# Tuning a minibinder against an HscB homolog

The target was a homolog of the co-chaperone HscB from Sinobacterium, possibly a single domain of that protein.

Target sequence: MGVLGLEKSFFELFDFDAEYAVDYVELDRRYRLLQQEFHPDRFAAEGDREQRVALQMSAFINEAYDTLKSPLKRAQYLLKLAGKDASGENTTNHDGEFLMQQIMLREQLEEVSEAPDAEVAIEELRESVEQNYEQMIEGFSTAYSKGDYTRATLLVARMQFLFKLLIEVERVEERLLDY

The site was mostly helical, with a hydrophobic patch flanked by charged residues. The binder had 64 residues and met it with two helices and an N-terminal loop.

Starting binder: SSSVADVFMNMLPEAMEFLMKAIDELDKSEDEDDDEEAIKKIKKMIRLGIKLIDGLIDLIEDDQ

Co-folded model of the target and the binder:
């Protein structure tokens, strides 16, 4: 475990292989151990330099944890490690079916308030969007493991788009369930 | 990432094509004296197409 982890990836910081699948229980455990080691309170009696380093390490550990625990952020990070941010060879994608699906999902969201039981309708829509998002996650995992970075990049973009829809669904759900 | 932004930029022509087709359908429907419900559906598709394009632009701008 790299105490000074400045040249280490987020995966290496937590002693993981750079793979999309992550054991969340082990990630949580390793996060807690690292935070105990570098918590600013442990350096309160040290000099200003040591306190600044502890704060920087704690912030770095938090960023790494936040990234690896999020399916979307973890996927984006893996593409960055593979160097795909710098190369865009296939700029044409046939996304008409995906875009039509997004239109239909947004139409369903607009119609929730007119449903006989809006609370049931919004819950069913949330489940449908989440299933779509889970399928994109599975597709990314497969494409990344095969080195198909063009498809992996497409799937991250689609995950980003669906994540925005999940936020809109949550906002509508809050209005329907809270007064 | 510039690569993810390129994916969204490539979606824009397809979204614009959807919107332009919906506008053409509205013009034909009004010329052919179609009923009010059909015209209402086409206008809804135009509104959804505009929302789709706005969403893509937001994602492109967020990635810049």
């Amino acid at each position: 475990m790299g105490v000074l982890g400045l040249e280490k990836s987020f995966f290496e910081l937590f002693d993981f292989d750079a793979e999309y699948a992550v054991d969340y229980v082990e990630l949580d455990r390793r996060y807690r151990l690292l935070q105990q080691e570098f918590h600013p309170d442990r350096f309160a009696a040290e000099g200003d330099r040591e306190q600044r380093v502890a704060l920087q390490m704690s912030a770095f550990i938090n960023e790494a944890y936040d990234t690896l625990k999020s399916p979307l952020k973890r996927a984006q990070y893996l593409l960055k490690l593979a160097g795909k941010d710098a190369s865009g060879e296939n700029t044409t994608n046939h996304d008409g079916e995906f875009l039509m699906q997004q239109i239909m999902l947004r139409e369903q969201l607009e119609e929730v308030s007119e449903a006989p039981d809006a609370e049931v309708a919004i819950e069913e829509l949330r489940e449908s969007v989440e299933q779509n998002y889970e399928q994109m996650i599975e597709g990314f995992s497969t494409a990344y493991s095969k080195g198909d970075y063009t498809r992996a990049t497409l799937l991250v973009a689609r995950m980003q788009f669906l994540f925005k829809l999940l936020i809109e669904v949550e906002r509508v759900e809050e209005r329907l369930l809270d007064y | 990432s510039s690569s993810v932004a390129d994916v969204f930029m490539n979606m824009l022509p397809e979204a614009m094509e959807f919107l332009m087709k919906a506008i053409d359908e509205l013009d034909k429907s009004e010329d052919e004296d179609d009923d009010e419900e059909a015209i209402k559906k086409i206008k809804k598709m135009i509104r959804l197409g505009i929302k789709l394009i706005d969403g893509l632009i937001d994602l492109i701008e967020d990635d810049q």

All structures and binding outcomes here were computed, and none was measured experimentally. Each candidate was made from, and compared with, the best design so far, called the reference. Residues numbered up to 64 below belong to the binder, and higher numbers to the target.

## The central patch and the binder's N-terminal loop

The first candidate combined Phe18 to Glu with Arg47 to Lys. In helix 1, Phe18 had rested on the target's Met100 and Ile103, while Arg47 in helix 2 formed a salt bridge with Glu110. Predicted binding was greatly reduced, and no reliable pose emerged. Placing a charge against nonpolar side chains was the likelier cause.

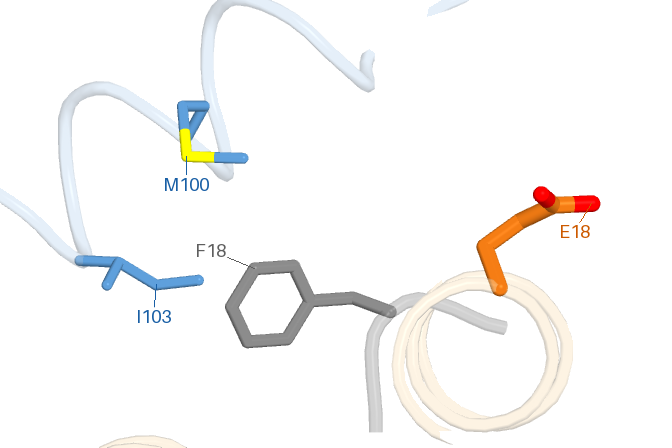
Phe18 to Glu, laid onto the earlier pose near Met100 and Ile103, with the old side chain gray, the new one orange and target residues blue. These views use one predicted model apiece and draw its polar contacts as dashes; the text follows the consensus of the predictions, so the two can differ.

Next came Ser2 to Tyr, Arg47 to Lys and Leu52 to Val. Ser2 had grazed Asp85, Arg47 paired with Glu110, and Leu52 touched Leu99, Ile103 and Phe161. This was a better predicted binder and became the reference. Tyr2 lay against Thr150 and Thr153, plausibly adding buried surface, while Val52 gave up Leu99. Lys47 kept the salt bridge, which pointed to Glu18 as the earlier problem.

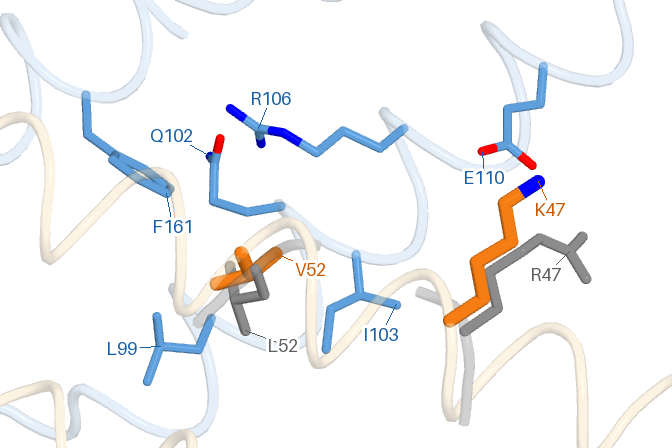
Leu52 to Val and Arg47 to Lys, with Leu99, Ile103, Glu110 and Phe161.

Tyr2 to Gln removed the ring from those threonines, while Asp58 to Tyr altered a helix 2 residue that only brushed Lys164. The pair was predicted to destabilize the complex severely, leaving its arrangement uncertain. Lost aromatic packing may have mattered, as may the new bulk at position 58.

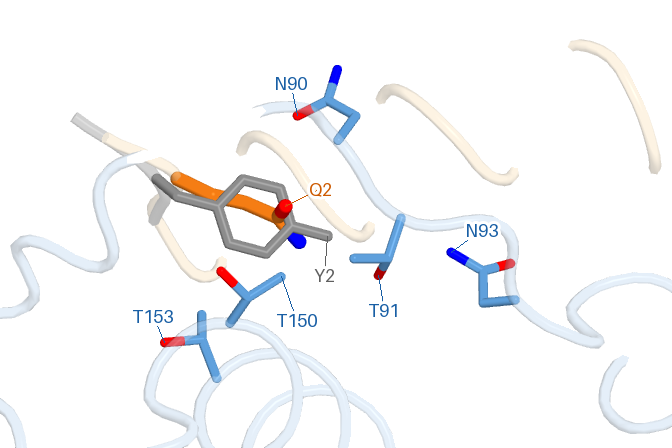
Tyr2 to Gln, near Thr150 and Thr153.

## Helix 1 beside the target's Asp95 and Leu99

Glu14 to Leu was paired with Leu56 to Val. Glu14 had hydrogen-bonded to the backbone of Asp95 and Gly96, despite sharing Asp95's negative charge, and Leu56 leaned on Phe161. The candidate was a much poorer predicted binder. Leu14 touched Asp95 without hydrogen bonding, and Val56 still reached Phe161, but Val52 no longer did. Shortening residue 56 may have loosened the packing there.

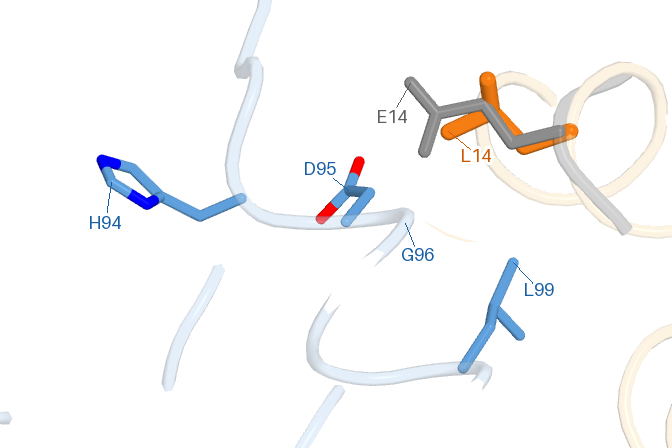
Glu14 to Leu, beside Asp95, Gly96 and Leu99.

Another candidate carried Asn10 to Pro, Glu14 to Asp and Leu48 to Met. Asn10 had skimmed Asp95, Glu14 held the target backbone, and Leu48 spanned Ile103, Arg106, Glu107 and Glu110. The combination was computed to be strongly unfavorable. Asp14 hydrogen-bonded to His94 instead, Met48 lost Ile103, and Tyr2 left Thr150. Proline lacks the backbone hydrogen that helices depend on, so it may have distorted helix 1.

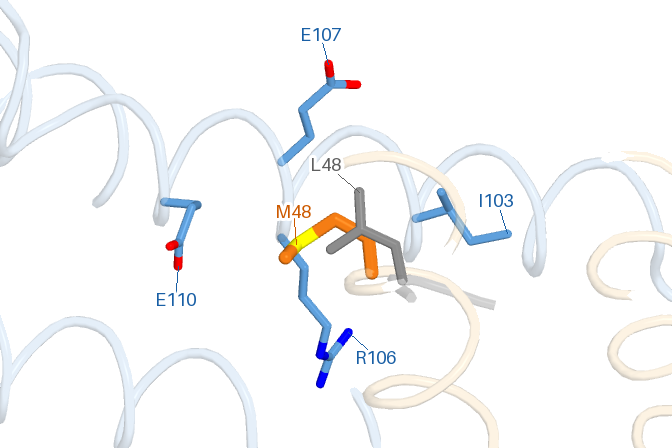
Leu48 to Met, with Ile103, Arg106, Glu107 and Glu110.

Met11 to Trp enlarged a residue lying on Asp95, Phe98 and Leu99, and Leu48 to Arg placed a charge over Ile103 and its polar neighbors. Predicted binding was essentially unchanged, so the reference stayed. Trp11 also reached Leu154, Ala157 and Arg158, and Arg48 kept the old contacts. However, salt bridges from Lys41 to Glu107 and Lys44 to Glu111 disappeared, perhaps offsetting any gain.

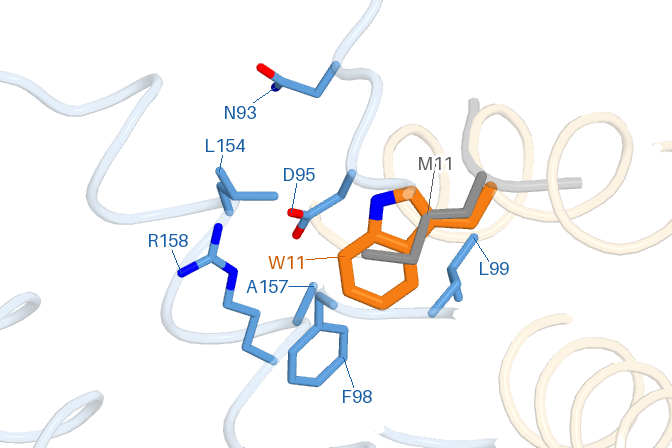
Met11 to Trp, among Phe98, Leu99, Leu154, Ala157 and Arg158.

Glu14 to Ile, Asp58 to Glu and Leu59 to Asn followed. Glu14 sat by Asp95 and Gly96, Asp58 was just within reach of Lys164, and Leu59 covered Gln160, Phe161 and Lys164. Predicted binding fell sharply, and the binder could not be placed with confidence. Polar asparagine was probably a poor partner for Phe161's ring, though its effect was not isolated.

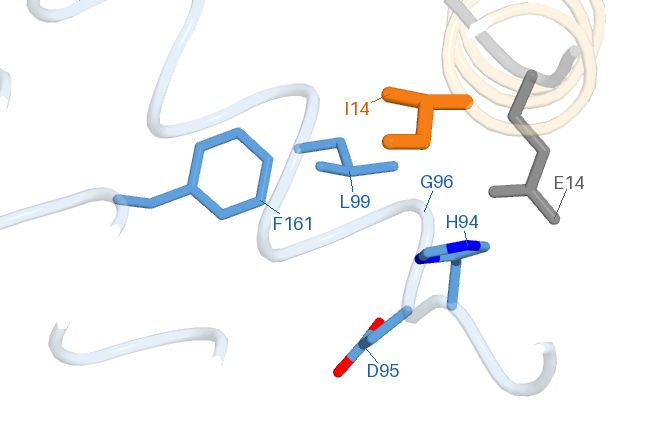
Glu14 to Ile, near Asp95, Gly96 and Leu99.

Glu14 to Ile, again at the Asp95 and Gly96 contact, was then combined with Gly49 to Ala, where helix 2 had no steady target partner. Predicted binding was improved, and both mutations were kept. Ile14 settled on Leu99, Phe18 gained Gly96 and Leu99, and Ala49 lightly touched Ile103. Trading charge repulsion for nonpolar contact may have helped, as may alanine's preference for helices. The result also cast suspicion on the previous mutations at 58 and 59.

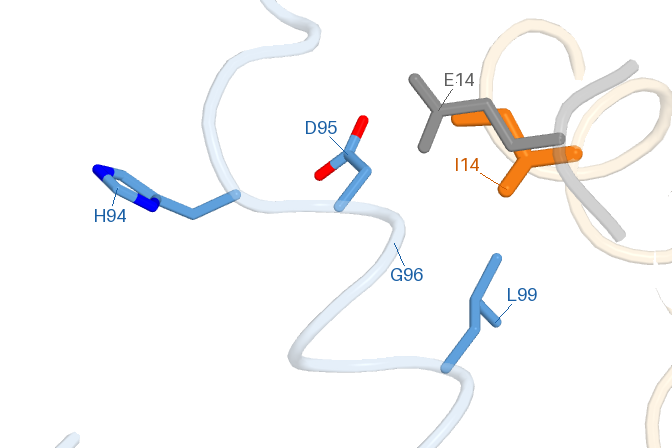
Glu14 to Ile, with His94, Asp95, Gly96 and Leu99.

## Around the target's Phe161 and Ala157

Gly55 to Thr was tested alone, at a helix 2 position that scarcely met Phe161 and Lys164. It was predicted to stabilize the complex and entered the reference. Thr55 packed against both residues, and the binder's Asp62 regained a salt bridge with Lys164. The side chain probably filled space that glycine had left empty.

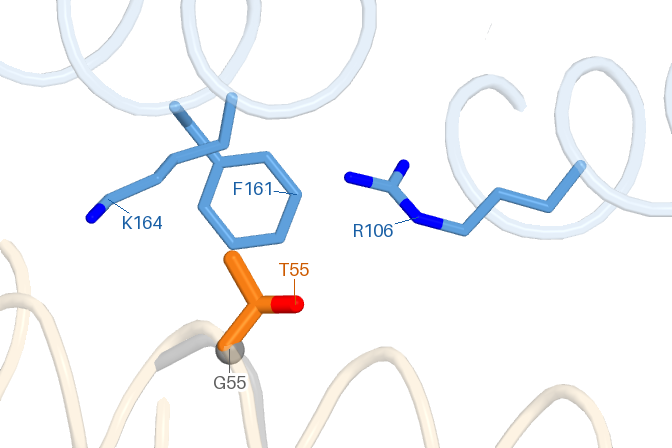
Gly55 to Thr, beside Phe161 and Lys164.

Leu59 to Ile, also alone, reshaped the residue covering Gln160, Phe161 and Lys164. The result was a poorer predicted binder. Ile59 kept those partners, but Val52 lost Phe161 and Val7 lost Thr153. Isoleucine branches closer to the backbone than leucine does, which may have nudged the helices out of position.

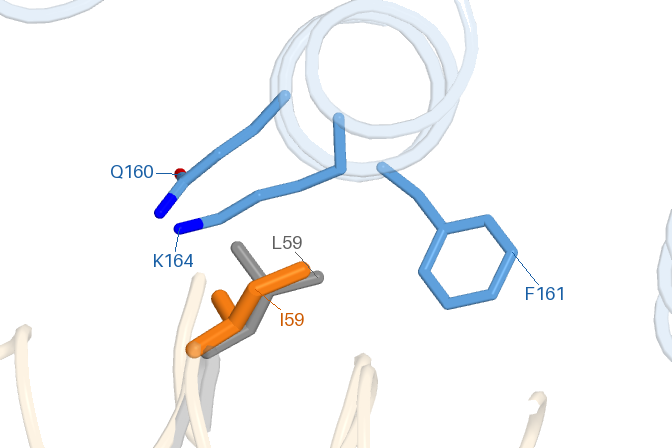
Leu59 to Ile, against Gln160, Phe161 and Lys164.

The next candidate joined Phe8 to Trp, Lys44 to Met and Leu59 to Ile. Phe8 had contacted Ala157, Gln160 and Phe161, Lys44 touched Glu107 and paired with Glu111, and Leu59 lay across Phe161. These mutations were computed to be highly unfavorable and gave no dependable pose. Crowding by tryptophan or the lost salt bridge may have compounded the cost of Ile59.

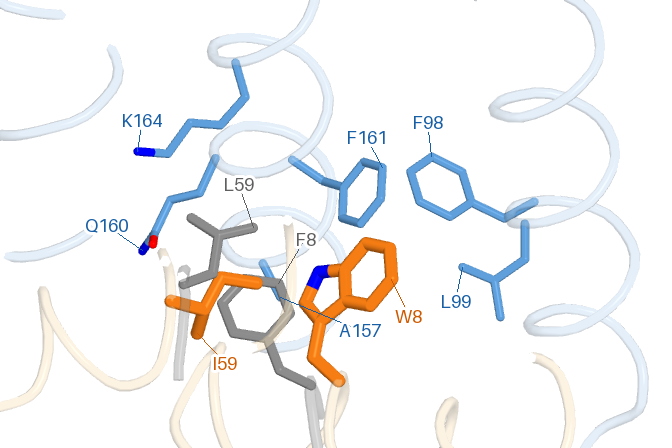
Leu59 to Ile and Phe8 to Trp, laid onto the earlier pose near Ala157, Gln160 and Phe161.

Ser1 to Gln, Val7 to Ser and Phe18 to Leu came together. Ser1 had brushed Lys84 and Asp85, Val7 sat on Thr153, Leu154 and Ala157, and Phe18 covered Gly96, Leu99 and Met100. Predicted binding was heavily reduced, with no trustworthy placement. Shrinking nonpolar side chains at both 7 and 18 probably undermined helix 1's fit.

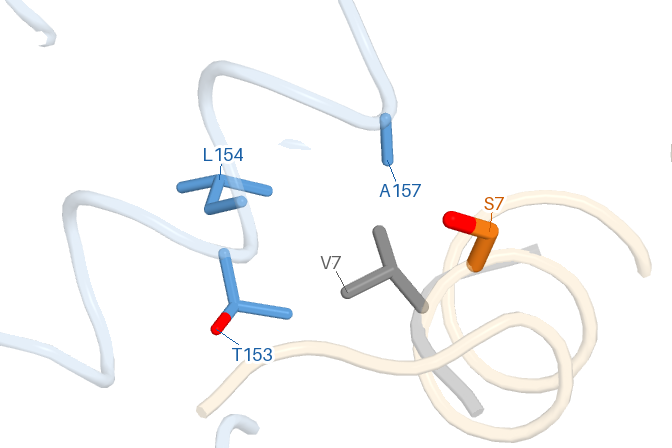
Val7 to Ser, laid onto the earlier pose by Thr153, Leu154 and Ala157.

Ala15 to Thr changed a marginal contact with Leu99, while Leu59 to Phe enlarged the residue on Gln160, Phe161 and Lys164. This was a far poorer predicted binder. Both positions retained their partners, but Val52 lost Gln102 and the bridge from Asp62 to Lys164 broke. The larger ring may have displaced helix 2, although Thr15 could have contributed.

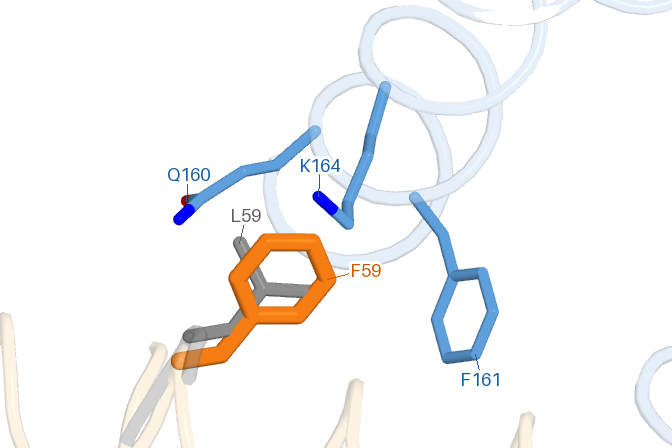
Leu59 to Phe, with Gln160, Phe161 and Lys164.

## The polar edges of the site

Lys51 to Glu and Asp63 to Asn altered helix 2, where Lys51 only grazed Arg106 and Asp63 had no consistent partner. Together they were predicted to stabilize the complex and formed the new reference. Asn63 hydrogen-bonded to Gln160, a plausible benefit. Glu51 sat near the similarly charged Glu110, so its contacts did not explain the gain.

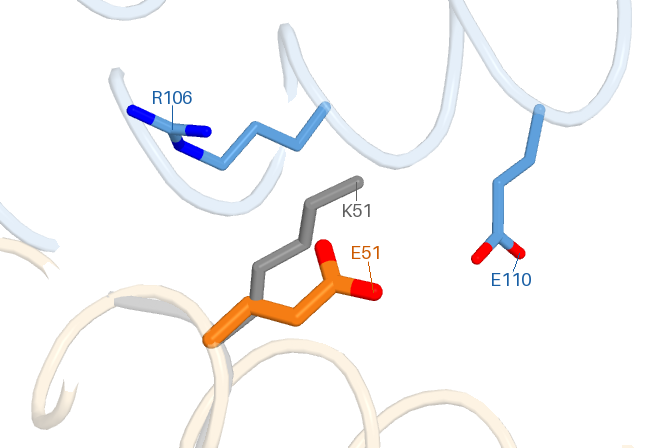
Lys51 to Glu, near Arg106 and Glu110.

Ala22 to Leu, in helix 1 without a steady target contact, accompanied Lys44 to Arg, at the residue engaging Glu107 and Glu111. The pair was computed to be roughly neutral and was not kept. Leu22 found no partner, Arg44 switched to Glu110 and Glu114, and Phe18 lost Gly96 and Leu99. The acidic edge apparently offered alternative pairings without a net advantage.

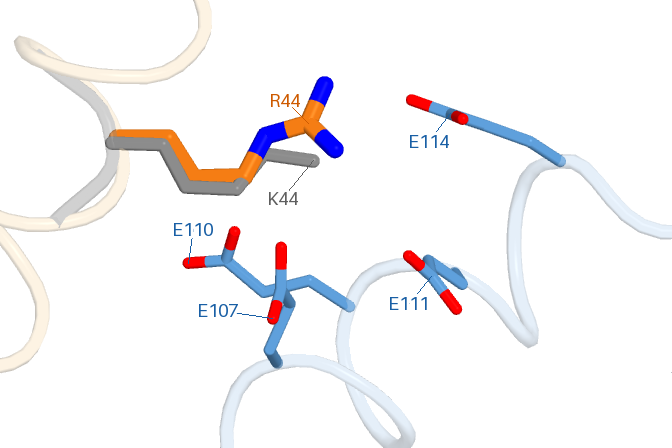
Lys44 to Arg among Glu107, Glu110, Glu111 and Glu114, with the old binder laid onto the new pose.

Lys21 to Met and Lys41 to Phe changed residues lacking stable target contacts, and Lys44 to Arg again altered Glu111's partner. They were predicted to destabilize the complex greatly, and no clear pose was found. Since Arg44 had just been tolerated, suspicion fell on the other mutations, which removed positive charge and perhaps exposed nonpolar surface.

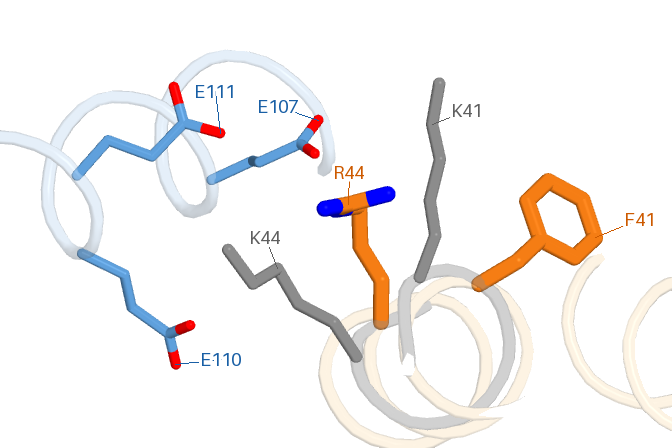
Lys44 to Arg and Lys41 to Phe, laid onto the earlier pose near Glu107, Glu110 and Glu111.

## What the target wants

The best design carried Tyr2, Ile14, Lys47, Ala49, Glu51, Val52, Thr55 and Asn63. It was a far better predicted binder than the start, with a confidently modelled interface.

Final binder: SYSVADVFMNMLPIAMEFLMKAIDELDKSEDEDDDEEAIKKIKKMIKLAIEVIDTLIDLIEDNQ

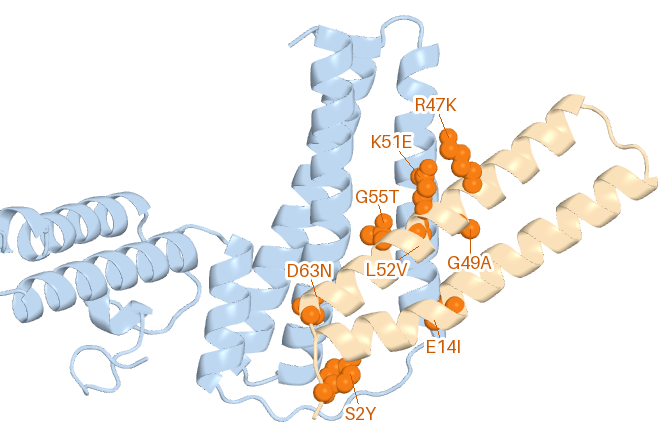
The final complex, with the target pale blue, the binder pale orange and side chains that differ from the start as orange spheres.

The predictions favored a well-fitted nonpolar face. On helix 1, Val4, Val7 and Phe8 surrounded the target's Ala157, while Met11, Ile14 and Phe18 covered Leu99. On helix 2, Met45, Leu48 and Val52 met Ile103, and Val52, Thr55, Leu56 and Leu59 enclosed Phe161. At the edges, the favored design placed an aromatic ring at 2, positive charges at 44 and 47 facing Glu111 and Glu110, an acid at 62 facing Lys164, and an amide at 63 facing Gln160.

The predictions argued most directly for a side chain at 55 and for leucine over isoleucine at 59. Less certainly, because mutations came in groups, they argued against other replacements of Leu59, smaller or polar residues at 7 and 18, proline within helix 1, and nonpolar substitutes for the lysines at 21 and 41.